Shaping a minibinder for a DUF2147 protein

How can a small helical protein cover a surface where acidic side chains lie beside hydrophobic ones and glycine-rich backbone? Carboxylates are costly to take out of water without a polar partner, whereas nonpolar groups favor burial. This is the problem posed by a site on a DUF2147 domain-containing protein from Beijerinckiaceae.

The target sequence is: MKRFLISTLAVLALGGIAHADPIGEWRVADGSATVQIKKCGSGICGFVASTKDAPGKDVKNPDPAKRNRSVLGIEVLISLKPNGDNIWSGYVYNAEEGQIYTATVSLAGQGVLRIDGCVPNGGICGHETWTRIK

The starting minibinder, 74 residues long, is: SEFERNAAILQKRFDALYPRLDKADQKELVDKIDAVIDDAEANPRPGAGFLAHMKIFRTIAAMQKKLARKLGLQ

Folding the sequences together gives this model.
């Protein structure tokens, strides 16, 4: 008679690689806003979910037709396609300056997102980190 | 560092453009760049250096376009 379960060990075929999941809500580097990342096609995209202060309008947008829209709900992580393990490439929009950057987003663990951005055709590059809320 | 690389890129672009400008445009370019730097120094925060470098890049690019229009008759 044995109560040692057959268990048990075998059932734990947990050998899969646990890729960190970028889906969720993230606080931007200076704490001024949060961004909801969600699945978009084969990649991901991100939208302003909340702002620390009363939200302004997208007044510096290059498209005059978009300048009266609230910054709440605008797309700021754009067309991020998979480009390696925990890496996506696409664009980031900064509404404060009305500037789009080419972007690489990388996930460092479950709670830290690194955004690397460059001015298109300029070589001027920078980075910042976002922290997960949810 | 990213800051030093960005500064070197901007210095190279400035040096290529500046001697080709007339005196008025040289003053305009320098005044606009100085204003960007002054604003960044008055409002220090994470990323202020990158934003200043981005604005300087756009300022140089706009002046390059201005020069190209002036020379388009040649």
């Amino acid at each position: 008679m044995k109560r040692f379960l057959i268990s048990t060990l075998a059932v734990l075929a947990l050998g899969g690689i646990a890729h960190a999941d970028p889906i969720g809500e993230w606080r931007v580097a200076d704490g001024s806003a949060t961004v909801q990342i969600k699945k978009c096609g084969s990649g991901i995209c991100g939208f302003v979910a909340s702002t620390k202060d009363a939200p302004g309008k997208d007044v510096k947008n290059p498209d005059p037709a978009k300048r009266n829209r609230s910054v709440l709900g605008i797309e700021v992580l754009i067309s991020l396609k998979p480009n390696g393990d925990n890496i996506w490439s696409g664009y980031v929009y900064n509404a404060e300056e009305g500037q789009i950057y080419t972007a690489t987003v990388s996930l460092a663990g479950q709670g830290v997102l690194r955004i690397d951005g460059c001015v298109p055709n300029g070589g001027i590059c920078g980075h910042e980190t976002w922290t997960r809320i949810k | 560092s990213e800051f030093e690389r960005n500064a070197a890129i901007l210095q190279k672009r400035f040096d290529a453009l500046y001697p080709r400008l007339d005196k008025a445009d040289q003053k305009e370019l320098v005044d606009k760049i100085d204003a960007v730097i002054d604003d960044a120094e008055a409002n220090p925060r994470p990323g202020a250096g990158f934003l200043a470098h981005m604005k300087i890049f756009r300022t140089i690019a706009a002046m390059q376009k201005k020069l190209a229009r002036k020379l388009g008759l040649q």

All structures here are modelled, and the effects on binding are predicted from them rather than measured.

At the start, the binder's first helix lays Asn6, Ile9 and Leu10 against target Ile124. Its third helix brings Phe50, Met54 and Phe57 to the patch around target Tyr101, Val119 and Ile124. Binder Lys55 and Arg58 pair with target Glu97, and binder Arg45 pairs with target Glu96. Each trial makes substitutions in the running best binder, beginning with this one.

The first trial assesses Val30Thr, and the binder is predicted to outperform the starting design. Position 30 lies in the second helix, where threonine replaces a methyl group with a hydroxyl. Neither residue keeps in contact with the target, so the contacts do not explain the gain. Thr30 is carried forward.

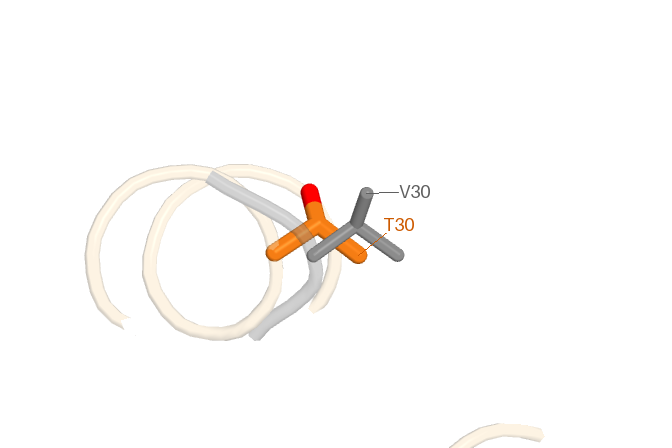
Val30Thr, with the old side chain gray and the new one orange; target residues, blue in close-ups, are too distant to be drawn here. Each close-up shows one of several predicted models, with close polar atoms joined by dashes; some don't hold up in repeat predictions, and the text doesn't count them.

After Arg58Lys, the binder is expected to bind more loosely. From the third helix, arginine forms a salt bridge with target Glu97 and a hydrogen bond to its backbone. Lysine bonds to target Gln99 instead. The charge is conserved, so the broad guanidinium group probably matters here, and Arg58 stays.

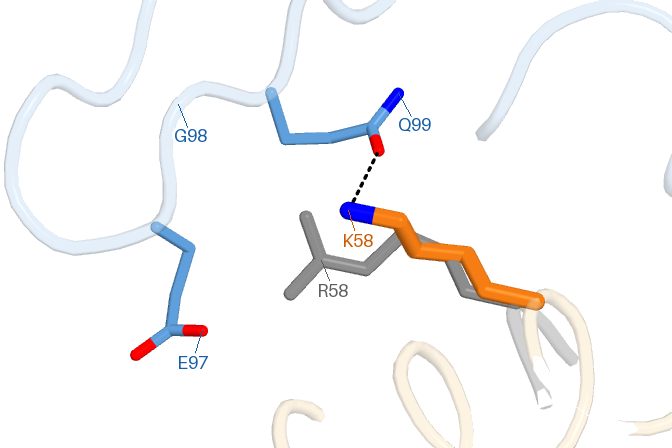
Arg58Lys beside target Glu97, Gly98 and Gln99.

The Phe57Thr variant is one to drop, predicted to bind far worse. The third-helix phenylalanine rests on target Val119, Gly122 and Ile124, while the threonine variant cannot be placed reliably. A short, polar side chain is probably unable to cover this nonpolar patch.

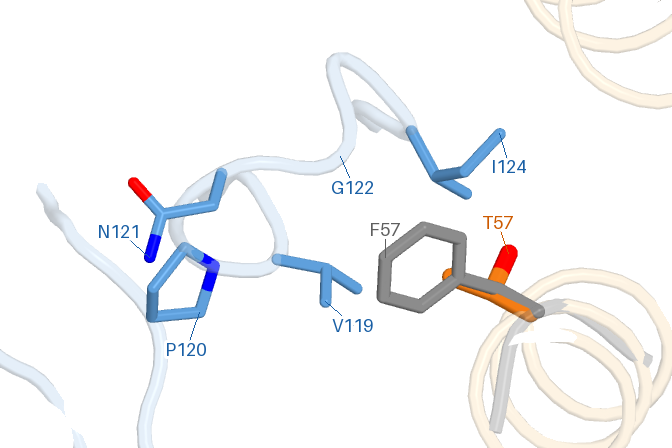
Phe57Thr laid onto the earlier pose, with target Val119, Gly122 and Ile124.

The Arg13Asn/Arg58Tyr change greatly hurts predicted binding. In the running best, first-helix Arg13 donates a hydrogen bond to the backbone of target Asn121, but asparagine finds no lasting partner. Tyr58 lies against target Gln99 and Val119, giving up the bonds to Glu97. The binder shifts, bringing its Pro46 onto target Ala29 and its Met54 off target Gln99. Either substitution could be responsible, and neither is kept.

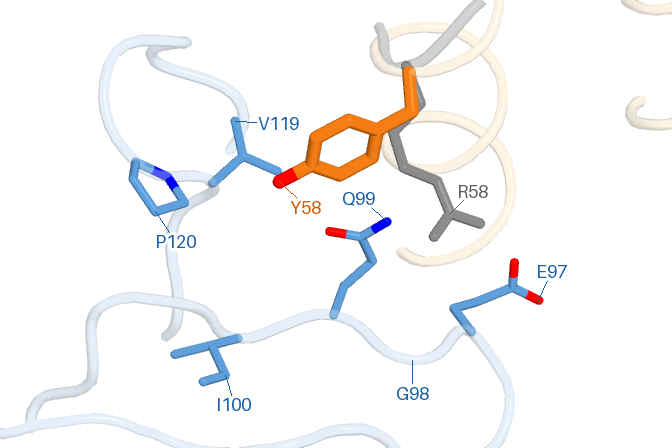
Arg58Tyr with target Glu97, Gln99 and Val119.

For Leu10Ile/Arg45Tyr, the computed verdict is strongly unfavorable. Ile10 still meets target Ile124 and also reaches target Phe4. In the binder's loop, Arg45 has salt bridges to target Asp30 and Glu96, which tyrosine exchanges for packing on Ala29 and Asp30. As the pose moves, binder Phe50 leaves target Tyr101 and binder Met54 leaves target Glu97. Lost charge pairing is a plausible cause, though this rejected pair does not isolate it.

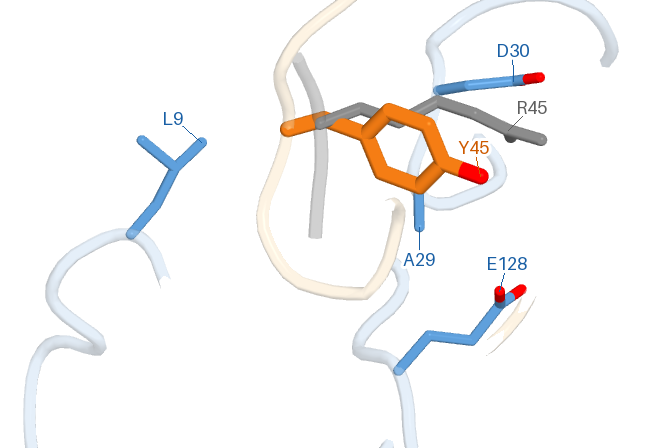
Arg45Tyr, with the old binder laid onto the new pose, near target Ala29 and Asp30.

Scoring Arg13Met predicts a large loss. Methionine is long and flexible but cannot donate the hydrogen bond to the backbone of target Asn121, and no dependable pose emerges. Arginine's polar tip appears to matter, so it stays.

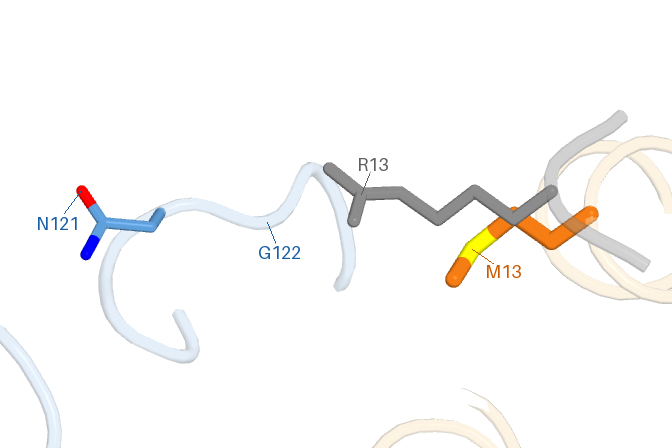
Arg13Met beside target Asn121 and Gly122.

Assessed with Lys55Asn, the binder is predicted to fall far below the running best. Third-helix Lys55 lies against target Glu97 and pairs with its charge, whereas the shorter, neutral asparagine holds no contact. In the shifted pose, Glu97 also loses its packing with binder Met54 and its backbone hydrogen bond with binder Arg58. The lysine, which is retained, may help position its neighbors.

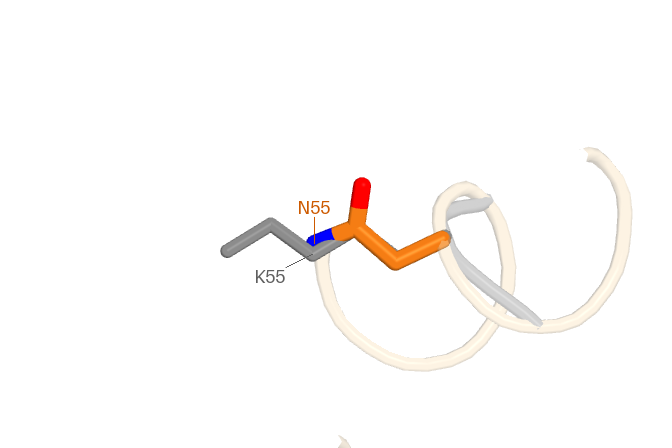
Lys55Asn, with the old binder laid onto the new pose and no target residue near enough to draw.

After Arg45His, the binder is expected to bind much more loosely. The salt bridges to target Asp30 and Glu96 give way to an uncertain placement. Histidine is shorter and mostly uncharged at neutral pH, which probably makes it a poor partner for these acids. Arg45 remains.

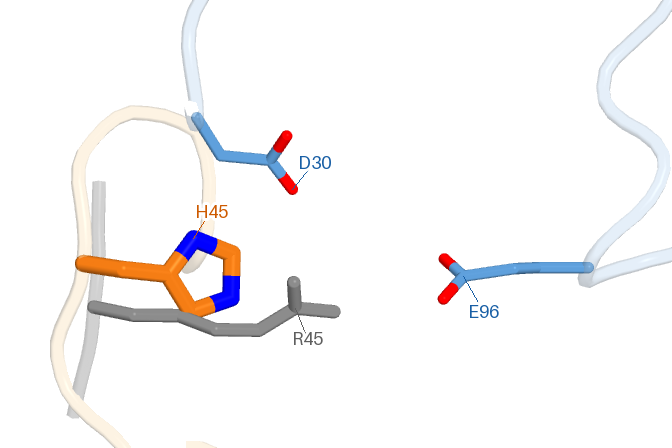
Arg45His with target Asp30 and Glu96.

The Ile9Lys/Leu10Tyr variant is dropped, with far worse predicted binding. Binder Ile9 covers target Gly123 and Ile124, and Leu10 adds to the packing on Ile124. The variant has no trustworthy pose. A charge and a bulky phenol may both be awkward on this nonpolar surface, but their effects cannot be separated.

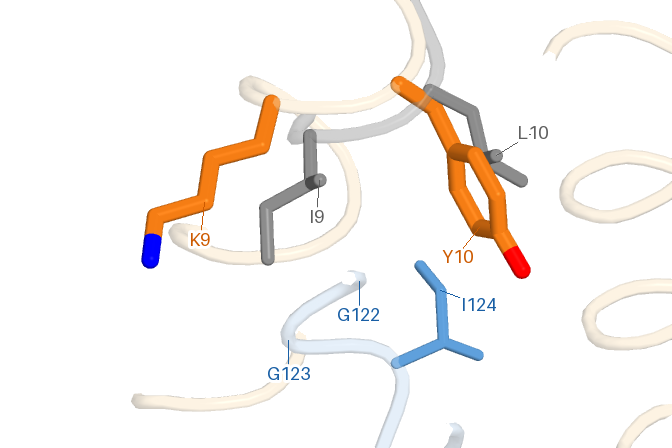
Ile9Lys/Leu10Tyr laid onto the earlier pose, with target Gly122, Gly123 and Ile124.

The Leu10Phe/Arg45Lys change severely hurts predicted binding and is discarded. It enlarges a side chain touching target Ile124 and shortens the one bridging target Asp30 and Glu96. Although hydrophobicity and charge are preserved, the model cannot settle the binder's position, leaving the cause open.

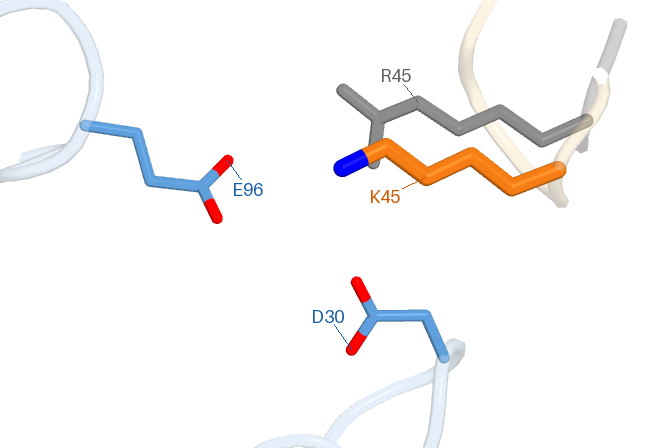
Arg45Lys with target Asp30 and Glu96.

Looking at Leu10Glu, the predicted verdict is strongly unfavorable. Leucine's contact with target Ile124 has no reliably modelled replacement. Pressing a carboxylate against a hydrocarbon side chain probably costs hydration with nothing in return, and Leu10 stays.

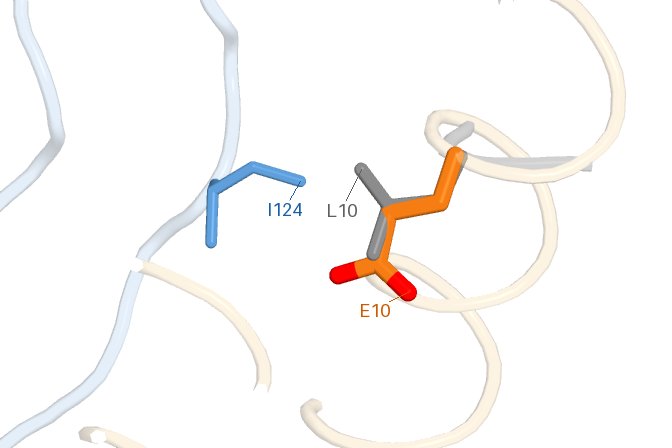
Leu10Glu laid onto the earlier pose, beside target Ile124.

Scoring Arg13Thr gives a large predicted loss, with no well-defined pose. Threonine can donate a hydrogen bond but is probably too short to reach the backbone of target Asn121. Together with methionine, it suggests that position 13 needs both length and polarity in this design, so arginine remains.

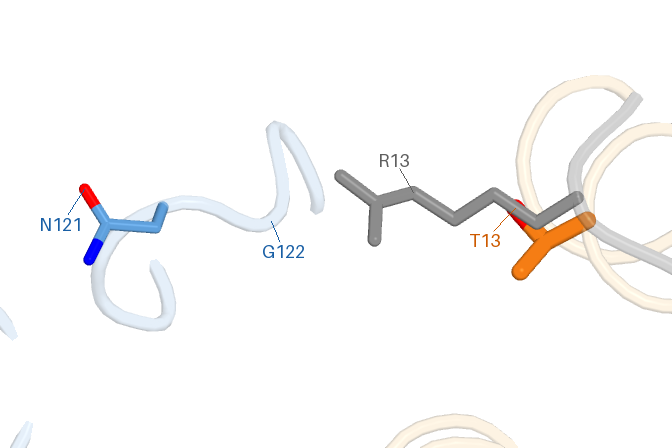
Arg13Thr beside target Asn121 and Gly122.

Assessed with Met54Ala/Ala61Val, the binder is predicted to outperform the running best. Both positions are in the third helix. Methionine spreads across target Glu97, Gln99, Tyr101 and Val119, while alanine touches only Tyr101. Position 61 has no persistent contact before or after. The binder resettles, with its Pro46 against target Asp30. Its Arg58 now packs against target Gln99 and hydrogen bonds to Tyr101, releasing the Glu97 backbone. Removing bulk may allow a better fit, but neither substitution can be credited alone. Both are carried forward.

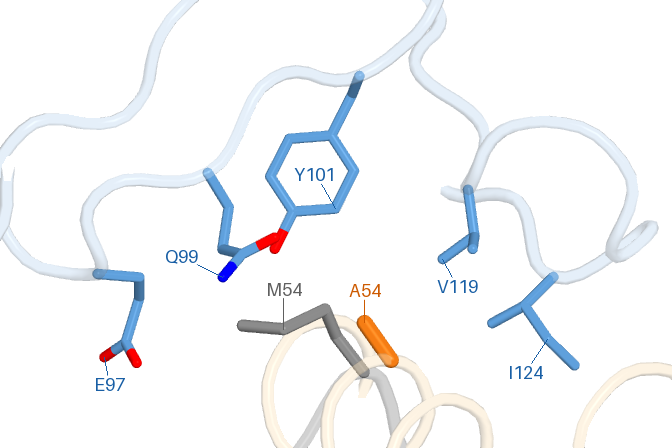
Met54Ala among target Glu97, Gln99, Tyr101 and Val119.

After Pro46Gly, the binder is expected to bind more loosely. The loop proline rests on target Asp30, which glycine only grazes. The pose shifts, and despite new contacts elsewhere, binder Phe50 leaves target Ile124 and binder Phe57 leaves target Val119. Proline's rigidity may steady the loop, and it is retained.

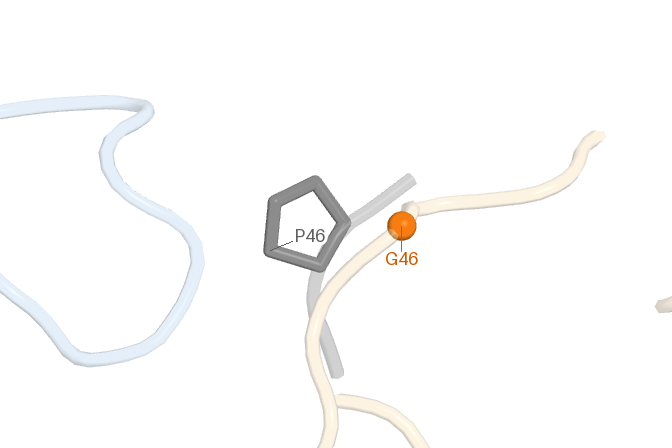
Pro46Gly, with the old binder laid onto the new pose and no target residue within drawing range.

The Leu10Phe/Lys55Arg variant brings no predicted gain or loss. Phe10 only brushes target Ile124, and Arg55 trades lysine's salt bridge for a faint contact with target Glu97. New packing of binder Ile9 on target Gly123 and binder Leu51 on target Tyr101 may compensate. Phenylalanine is thus tolerated at position 10 in this setting, but the running best is unchanged.

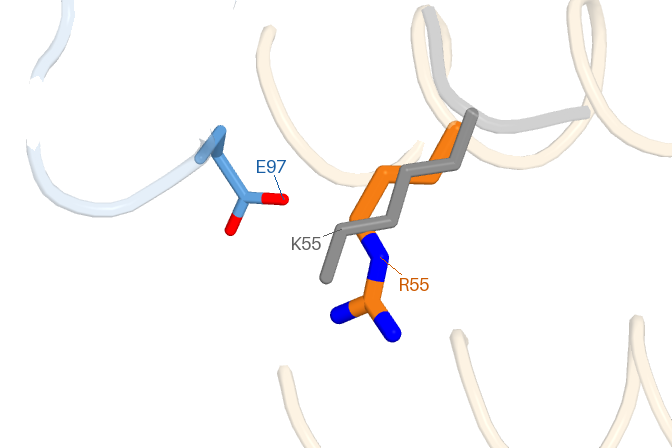
Lys55Arg beside target Glu97.

The Ala48Val change helps predicted binding and is carried forward. Neither side chain at this third-helix position holds a target contact. An effect on the binder's own packing is possible, but the interface offers no explanation.

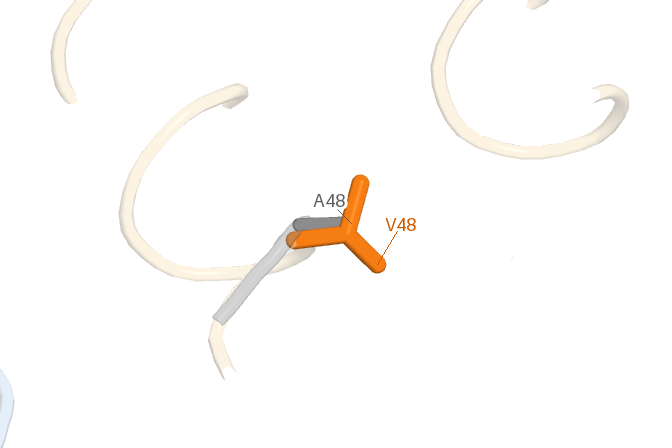
Ala48Val, with no target residue close enough to show.

For Arg45Leu, the computed verdict is strongly unfavorable. Leucine gives up the salt bridges to target Asp30 and Glu96 and finds no replacement. Binder Phe50 also loses target Tyr101 and Ile124 while gaining Cys118. Arg45 stays, and it appears to anchor packing beyond its own neighborhood.

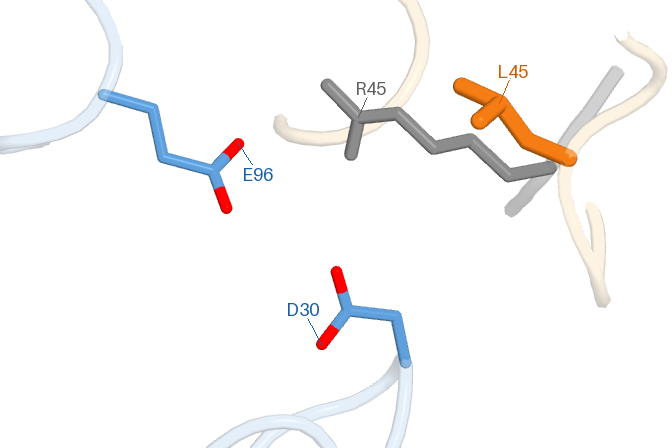
Arg45Leu with target Asp30 and Glu96.

Scoring Glu2Ser gives a neutral prediction. First-helix Glu2 touches target Gly126 and hydrogen bonds to His127, but sits near the like charge of target Asp116. Serine only skims target Cys125 and Gly126. Relief from repulsion may offset the lost contacts, and Glu2 is kept.

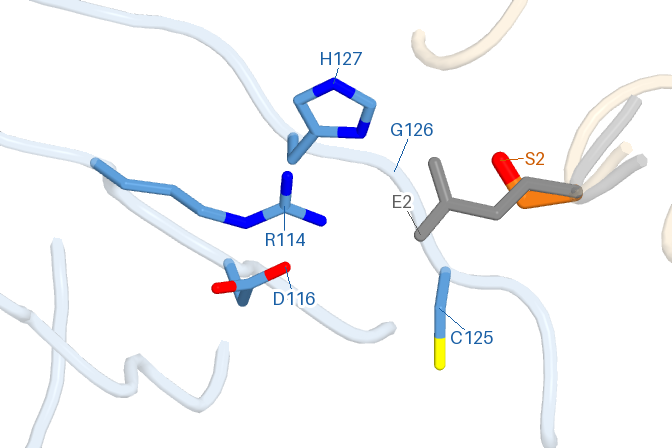
Glu2Ser near target Asp116, Cys125, Gly126 and His127.

The Phe50Val variant is set aside, predicted to bind far worse. From the third helix, the ring spans target Tyr101, Ile124, Cys125 and Gly126, whereas valine leaves the pose unresolved. Hydrophobicity alone seems insufficient without the ring's reach and flat face.

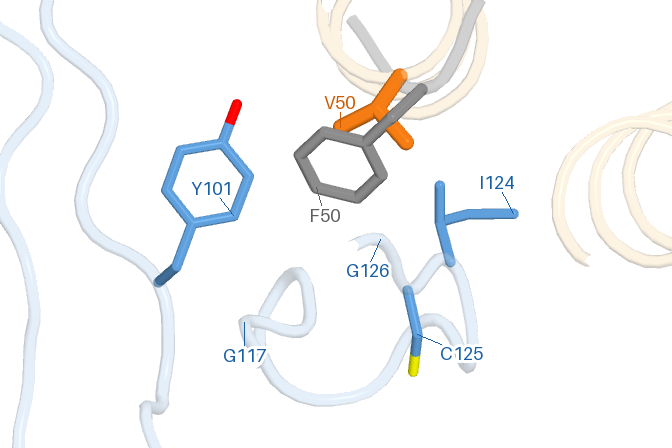
Phe50Val among target Tyr101, Ile124, Cys125 and Gly126.

The overall best design carries Val30Thr/Ala48Val/Met54Ala/Ala61Val. Its interface is modelled with confidence, and it is predicted to bind far better than the start.

Its sequence is: SEFERNAAILQKRFDALYPRLDKADQKELTDKIDAVIDDAEANPRPGVGFLAHAKIFRTIVAMQKKLARKLGLQ

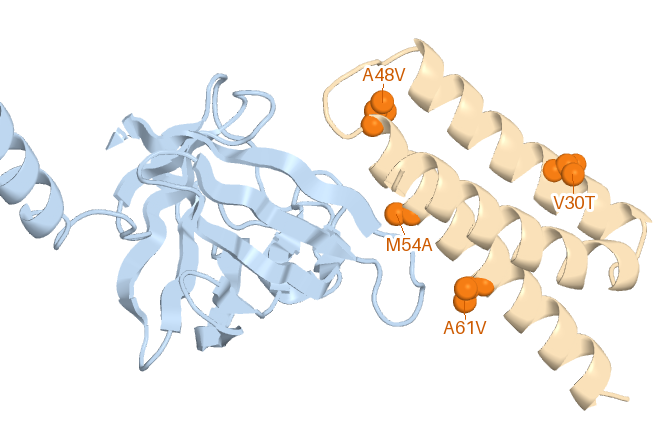
The final complex, with the target pale blue, the binder pale orange and side chains that differ from the start as orange spheres.

The predictions favor a binder with a hydrophobic center: aromatic rings at positions 50 and 57 over the target's Tyr101, Val119 and Ile124 patch, and nonpolar side chains at 9 and 10 against Ile124. Beside this center they favor arginine at 45, facing target Asp30 and Glu96, followed by proline at 46. Binder Arg13, Lys55 and Arg58 are preferred where tested singly, although their polar contacts do not persist in the final model. Alanine at 54 is favored together with valine at 61, as are Thr30 and Val48 away from direct contact. The changes to avoid, by these predictions, are shrinking the aromatic rings, placing charge against target Ile124, and removing the arginine that reaches the target's acidic loops.